Mutating a nanobody against a J domain-containing protein

The starting design is a 124-residue nanobody modelled against a mostly helical surface of a J domain-containing protein from Actinomycetota.

Target sequence: MKDYYEILEVHHDASPEVIEKAYKTLSFKHHPDRQPPDQRNRATKKMQDLNEAYRVLSDPILRRVHGEQRSGTERALRMLLIFWEDGLLGLAKFWLKG

Starting nanobody: QVQLQESGGGLVQAGGSLRLSCATSTHISSLNAMAWFRQAPGKEREFVAVLLLRGGPTDYANSVKNRFTISRDNAKNTVYLQMNSLKPEDTAVYYCAAYKIYYSGGGLIVIRNWGQGTQVTVSS

Computed backbone of the complex, before any changes:
Amino acid sequence: MKDYYEILEVHHDASPEVIEKAYKTLSFKHHPDRQPPDQRNRATKKMQDLNEAYRVLSDPILRRVHGEQRSGTERALRMLLIFWEDGLLGLAKFWLKG
Amino acid sequence: QVQLQESGGGLVQAGGSLRLSCATSTHISSLNAMAWFRQAPGKEREFVAVLLLRGGPTDYANSVKNRFTISRDNAKNTVYLQMNSLKPEDTAVYYCAAYKIYYSGGGLIVIRNWGQGTQVTVSS
């Protein structure tokens, strides 16, 4: 799952104004028309990621949904780390404690 | 695709209460979020409340916190906005919105549907 805050290079608590400024700055820097022909495909993909990040983080509903998806991913990653360290017994302890 | 129908608007005196309903044509458990927005004359549509349907807290605009409550009835596929202690500043057309979000073809797809709106008028 993409981390849109990382894509825009902003803090998770960033204000809407900071998010907008970051988007405008990065969009200008990475615009495909400003790149050599051999880098335009990579710049297009970067620009697509920037546009998607801004679309999500500039919408109050989408930003909140993204925050809940990240929290679920963090919990799943924590469970995987417990499994790698303690095996199945570690996962059972985690699930029993809630 | 998802059809939304708001109801429950009307004229109410300041300090009064109204309950808005937003009925959907689909199971609300299949959606990511449902939200209320409002638009006063000459102003942009603004966020009011959100219910995260896949888990997470409800949230509210600061101007309506502690006065408005968003809730759901899964059996009726309906989301509600209970509005208490209404003020003349709450006068607006209230819109329900439904959000479905998923990835397809390597990109993010957001499907957002709006209702038709319901008028709330708060007299002093």

Residues are numbered sequentially along each chain, without an antibody numbering scheme. The binder's A35, F37, F47, V50 and Y99 gather around target I61, while its third binding loop, CDR3, covers target L62. Both chains have a D59: the binder's forms a salt bridge with target R64, and the target's with binder R112.

All structures and binding effects here are computed, not measured. Each round mutates the template, meaning the best design so far.

Round 1 changes I to H at position 109 and R to K at position 112, both in CDR3. Binder I109 has no stable target contact, and R112 pairs with target D59. Compared with the template, this binder shows a large gain in predicted affinity. K112 keeps the salt bridge, H109 stays unengaged, binder Y99 gains a hydrogen bond to target D59, and binder F37 reaches target P60. The smaller lysine may leave room for the tyrosine, though either mutation could be responsible. Both carry forward.

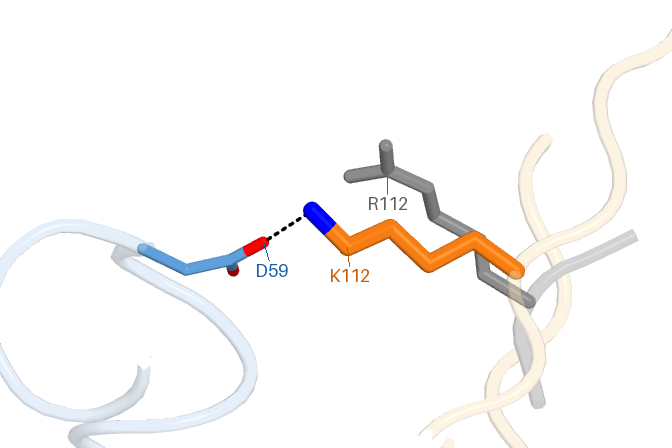
R to K at position 112 beside target D59, with the old side chain gray, the new one orange and target residues blue. The close-ups each come from a single predicted structure, whose polar contacts are dashed; the text follows the consensus of the predictions, so the two can differ.

Round 2 tries L to W at position 52 and Y to I at position 103. The leucine, in CDR2, rests on target R64, V65 and E68, and the tyrosine now only brushes target Y4 and Q69. The computational screen predicts stronger binding. The pose shifts, putting W52 against target I61, R64 and V65, and I103 against target M1. Binder G106 and L108 gain backbone hydrogen bonds to target K2 and Y4. Tryptophan's broad ring plausibly suits the hydrophobic patch, although it is not tested alone. Both mutations join the template.

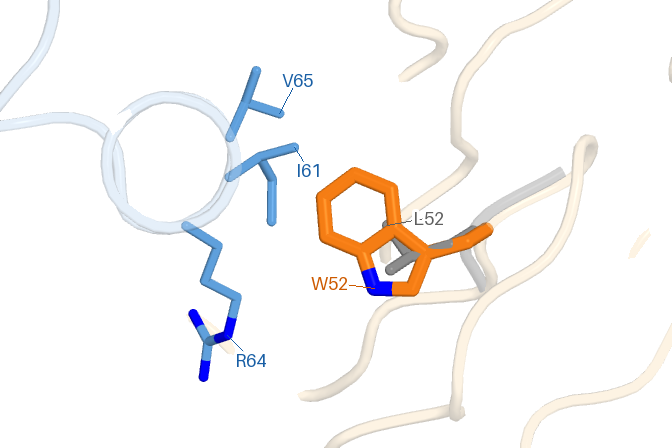
L to W at position 52 near target I61, R64 and V65, with the old binder laid onto the new pose.

Round 3 changes R to K at position 54 and P to Y at position 57 in CDR2. The arginine lies against target W84, while the proline makes no lasting contact. With these mutations, the modelled complex seems more loosely bound. K54 merely grazes the target around W84, and Y57 grazes target R78. Removing the proline may disturb the loop's shape, but the two effects cannot be separated. The template stays.

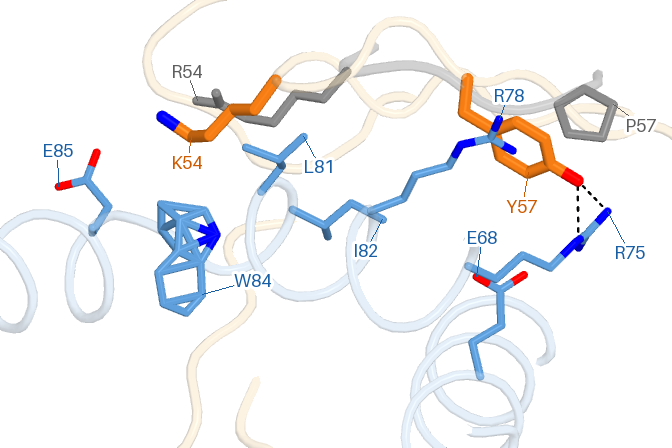
R to K at position 54 and P to Y at position 57, near target R75, R78, I82 and W84.

Round 4 brings N to F at position 32, in CDR1, and I to K at position 101, in CDR3. The asparagine skims target I82, and the isoleucine sits on target L62. Relative to the template, predicted affinity falls sharply. In a different pose, F32 meets target I61 and V65, while K101 finds no steady partner. A charge probably fits poorly beside the target's leucine, though the new ring may also drive the move. Neither is kept.

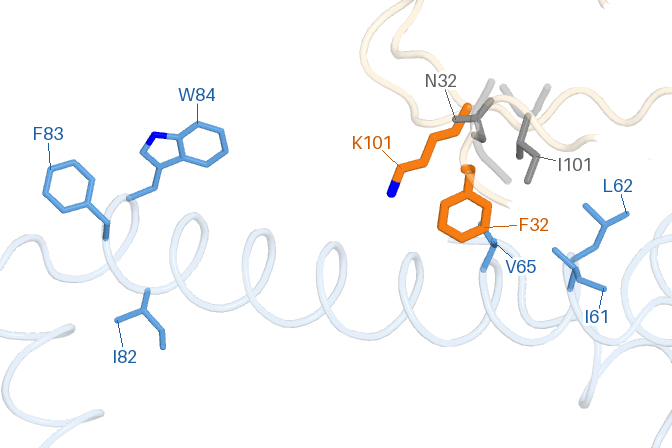
N to F at position 32 and I to K at position 101, near target I61, L62, V65 and I82.

Round 5 tests R to Y at position 54 and S to D at position 104. The arginine contacts target W84, and the serine has no regular partner. The screen predicts much weaker binding. Neither new residue engages, the pose shifts, and the backbone bonds to target K2 and Y4 vanish. The pair appears to give up contacts without replacing them, and is dropped.

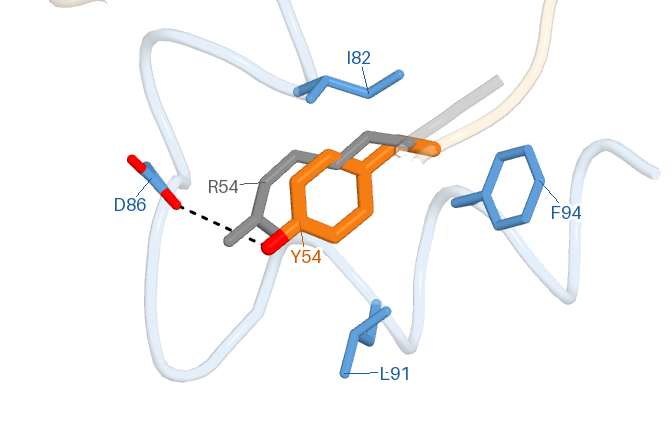
R to Y at position 54 with target I82, D86, L91 and F94, the old binder laid onto the new pose.

Round 6 changes K to W at position 100 and G to F at position 107. The lysine has no settled contact, and the glycine lightly touches target M1, K2, Y4 and E52. The modelled complex seems far more loosely bound. W100 stays unengaged and F107 leans on target E52, while the bonds to target K2 and Y4 go and binder L108 leaves target H66. A bulky ring replacing glycine may distort CDR3. The template is unchanged.

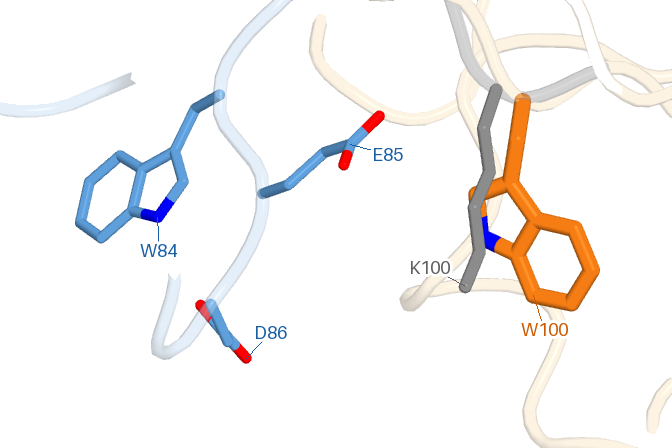
K to W at position 100, with target W84, E85 and D86.

Round 7 makes L to R at position 108 and V to F at position 110. The leucine nestles among target V56, V65, H66 and Q69, its backbone hydrogen bonding to target Y4 and R55. The valine touches target L62. Against the template, this binder shows a large loss of predicted affinity and is set aside. No reliable pose emerges, so a misplaced charge and crowding by the ring are only possible explanations.

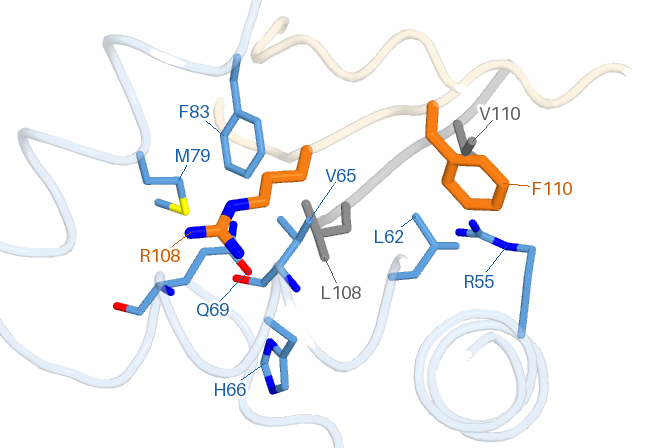
L to R at position 108 and V to F at position 110, laid onto the earlier pose near target L62, V65 and H66.

Round 8 pairs Y to Q at position 102 with L to R at position 108. The tyrosine only skirts target E85 and D86, while the leucine fills the pocket just described. Binding is predicted to weaken greatly, again without a trustworthy pose, and neither is kept. The mutation shared by these rounds suggests that arginine is ill suited to this partly hydrophobic pocket.

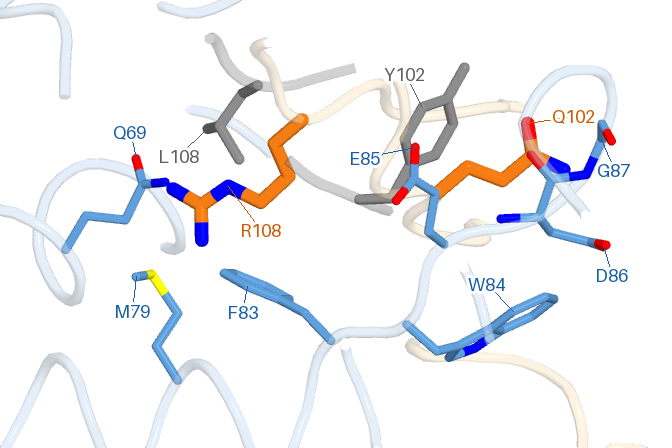
Y to Q at position 102 and L to R at position 108, laid onto the earlier pose near target Q69, E85 and D86.

Round 9 combines N to D at position 32, R to K at position 54, G to D at position 55 and V to A at position 110. Beforehand, the asparagine skims target I82, the arginine meets target W84, the glycine is unengaged and the valine touches target L62. With these mutations, the modelled complex seems more tightly bound.

Binder D55 now forms salt bridges with target R75 and R78, K54 rests on target I82, and A110 still reaches target L62. Binder D32 meets target F83, despite the like charge of target D86 nearby. In CDR3, Y102 settles on target D86 and G87, and I103 bonds backbone to backbone with target F83, though the bond to target K2 is lost. The new charge pairing and backbone bond are plausible sources of the gain, but no mutation is isolated. All four carry forward.

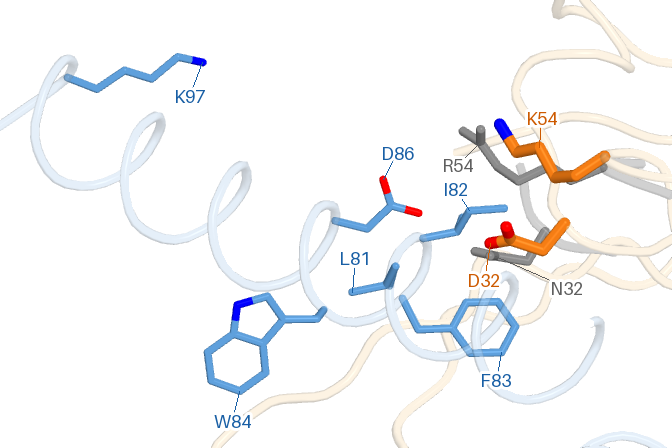
N to D at position 32 and R to K at position 54, near target I82, F83, W84 and D86.

Round 10 tries A to Y at position 35 and I to Y at position 101. The alanine touches target I61, and the isoleucine target L62 and F83. Compared with the template, predicted affinity drops steeply, and the binder cannot be placed with confidence. Tyrosine may be too large for one or both sites. The template stays.

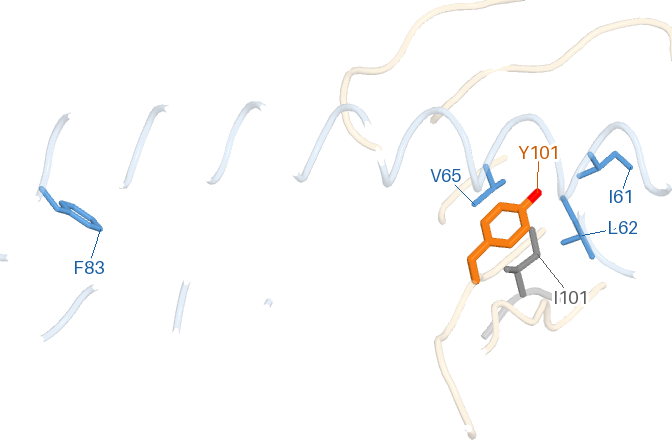
I to Y at position 101, with target I61, L62, V65 and F83.

Round 11 changes K to N at position 100 and Y to H at position 102. The lysine now forms a salt bridge with target D86, and the tyrosine covers target D86 and G87. The screen predicts weaker binding. N100 loses contact, and H102 only brushes target F83 and E85. A looser hold around target D86 is the likely cost, and neither is kept.

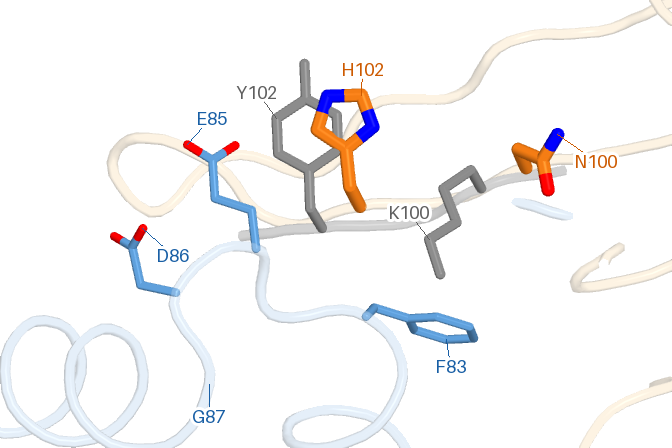
K to N at position 100 and Y to H at position 102, near target F83, E85, D86 and G87.

Round 12 tests I to Y at position 103 and G to A at position 107. The isoleucine lies against target L80, F83 and W84, and the glycine grazes target Y4 and E52. The modelled complex seems about as tightly bound. Y103 keeps the same partners and backbone bond, suggesting that either large side chain serves. A107 meets target E52, while binder L108 loses its bond to target Y4. The template is retained.

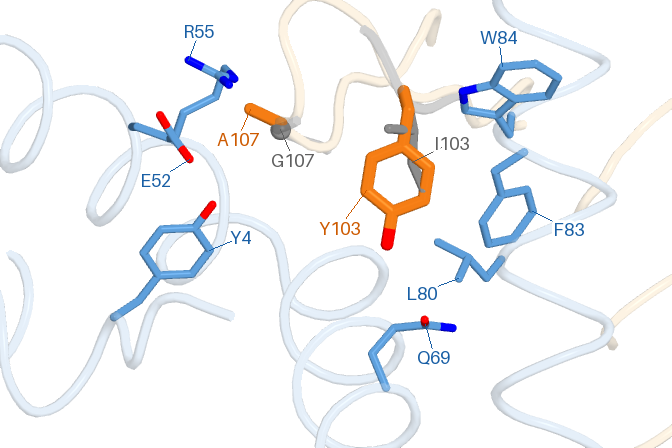
I to Y at position 103 and G to A at position 107, near target Y4, E52, L80, F83 and W84.

Round 13 combines D to P at position 55, D to S at position 59, Y to N at position 99 and G to A at position 106. The aspartates pair with target R75, R78 and R64, the tyrosine contacts target D59 and I61, and the glycine skims target M1 and K2. Relative to the template, the predicted loss of affinity is large, with no dependable pose. Removing several polar links together probably costs too much. None carries forward.

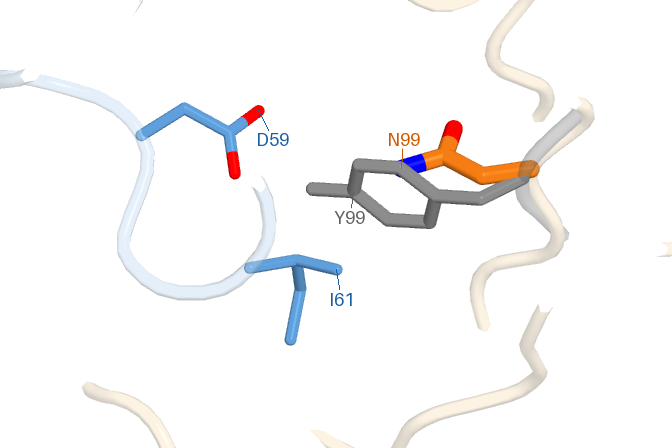
Y to N at position 99, laid onto the earlier pose beside target D59 and I61.

Round 14 makes A to D at position 33, V to I at position 50, L to M at position 108 and K to E at position 112. The alanine grazes target I61, the valine presses against it, the leucine fills its pocket and the lysine pairs with target D59. Binding is predicted to weaken greatly, and all four are discarded. Without a reliable pose the cause is uncertain, but E112 could repel target D59, and D33 could put a charge beside hydrophobic target I61.

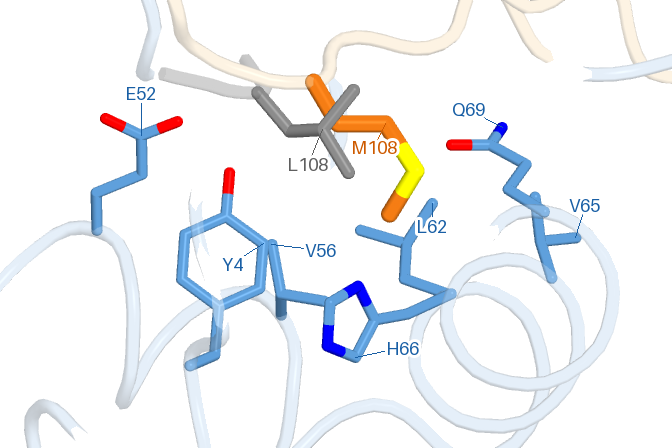
L to M at position 108, with target V56, V65, H66 and Q69.

Round 15 changes D to Q at position 55 and Y to P at position 99. The aspartate bridges target R75 and R78, while the tyrosine hydrogen bonds to target D59 and covers target I61. The computed complex seems far looser, with no convincing pose. Neutral glutamine cannot form salt bridges, and proline lacks tyrosine's reach and hydroxyl, so either may be responsible. The template stands.

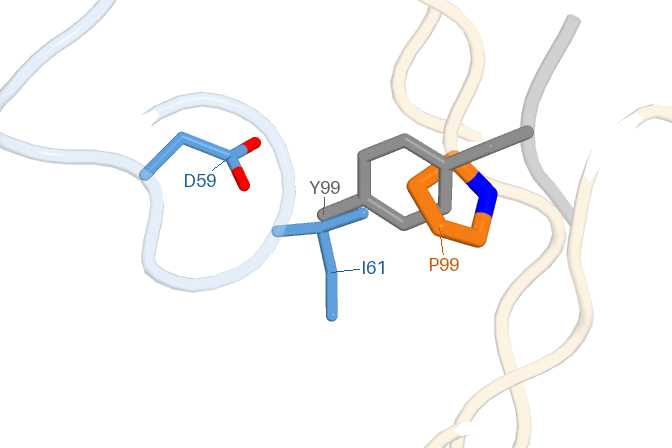
Y to P at position 99, laid onto the earlier pose beside target D59 and I61.

Round 16 tries D to H at position 59 and K to H at position 112, replacing the partners of target R64 and target D59 respectively. Against the template, this binder shows a large loss of predicted affinity, and its placement is uncertain. Histidine is mostly uncharged at neutral pH and probably sustains neither salt bridge. Both are dropped.

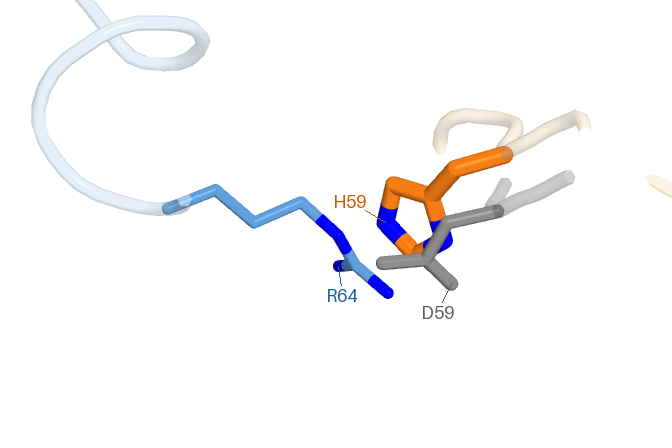
D to H at binder position 59, beside target R64.

Round 17 combines D to Y at position 32, V to A at position 50, I to T at position 101 and L to F at position 108. The aspartate touches target F83, the valine target I61, and the isoleucine target L62 and F83, while the leucine occupies its pocket. The screen predicts weaker binding. In a different pose, Y32 meets target I61 and V65, A50 keeps target I61, T101 only grazes target V65, and F108 lies on target V65 and E68. Poorer CDR3 packing may explain the loss. None is kept.

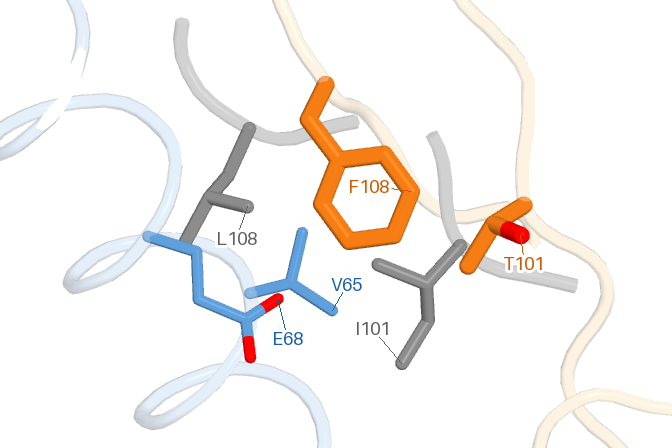
L to F at position 108 and I to T at position 101 near target V65 and E68, with the old binder laid onto the new pose.

The best design is therefore the round 9 template, carrying the mutations of rounds 1, 2 and 9. It is predicted to bind far better than the start, with moderate confidence in its modelled interface.

Final nanobody: QVQLQESGGGLVQAGGSLRLSCATSTHISSLDAMAWFRQAPGKEREFVAVLWLKDGPTDYANSVKNRFTISRDNAKNTVYLQMNSLKPEDTAVYYCAAYKIYISGGGLHAIKNWGQGTQVTVSS

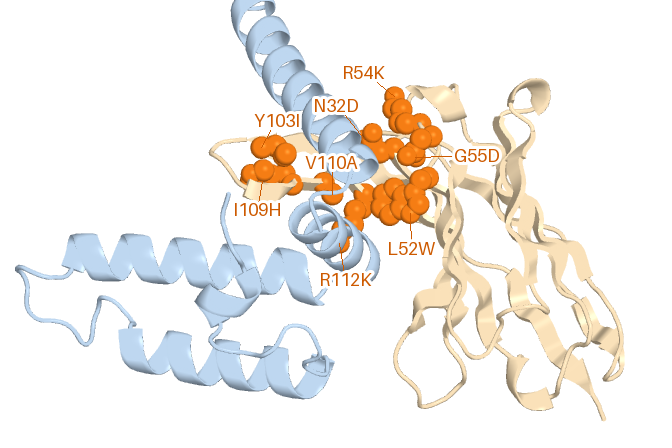
The whole final complex, with the target pale blue, the binder pale orange and side chains that differ from the start as orange spheres.

For this target, the predictions favor a hydrophobic center ringed by complementary charges, though mutations always came in groups and individual roles remain inferences. Around target I61, they favor aromatics at binder positions 37, 47, 52 and 99, with compact residues at 35 and 50. Binder I101 suits target L62 and F83, and binder L108 suits the pocket at target V56, V65 and H66. Binder Y102 covers target D86 and G87, while position 103 accepts isoleucine or tyrosine.

At the rim, the predictions favor aspartates at binder positions 55 and 59 facing the target's arginines, and lysines at 100 and 112 facing target D86 and D59. They disfavor neutralizing or reversing those charges, placing a positive charge at 101 or 108, and adding bulky rings at 35, 107 or 110.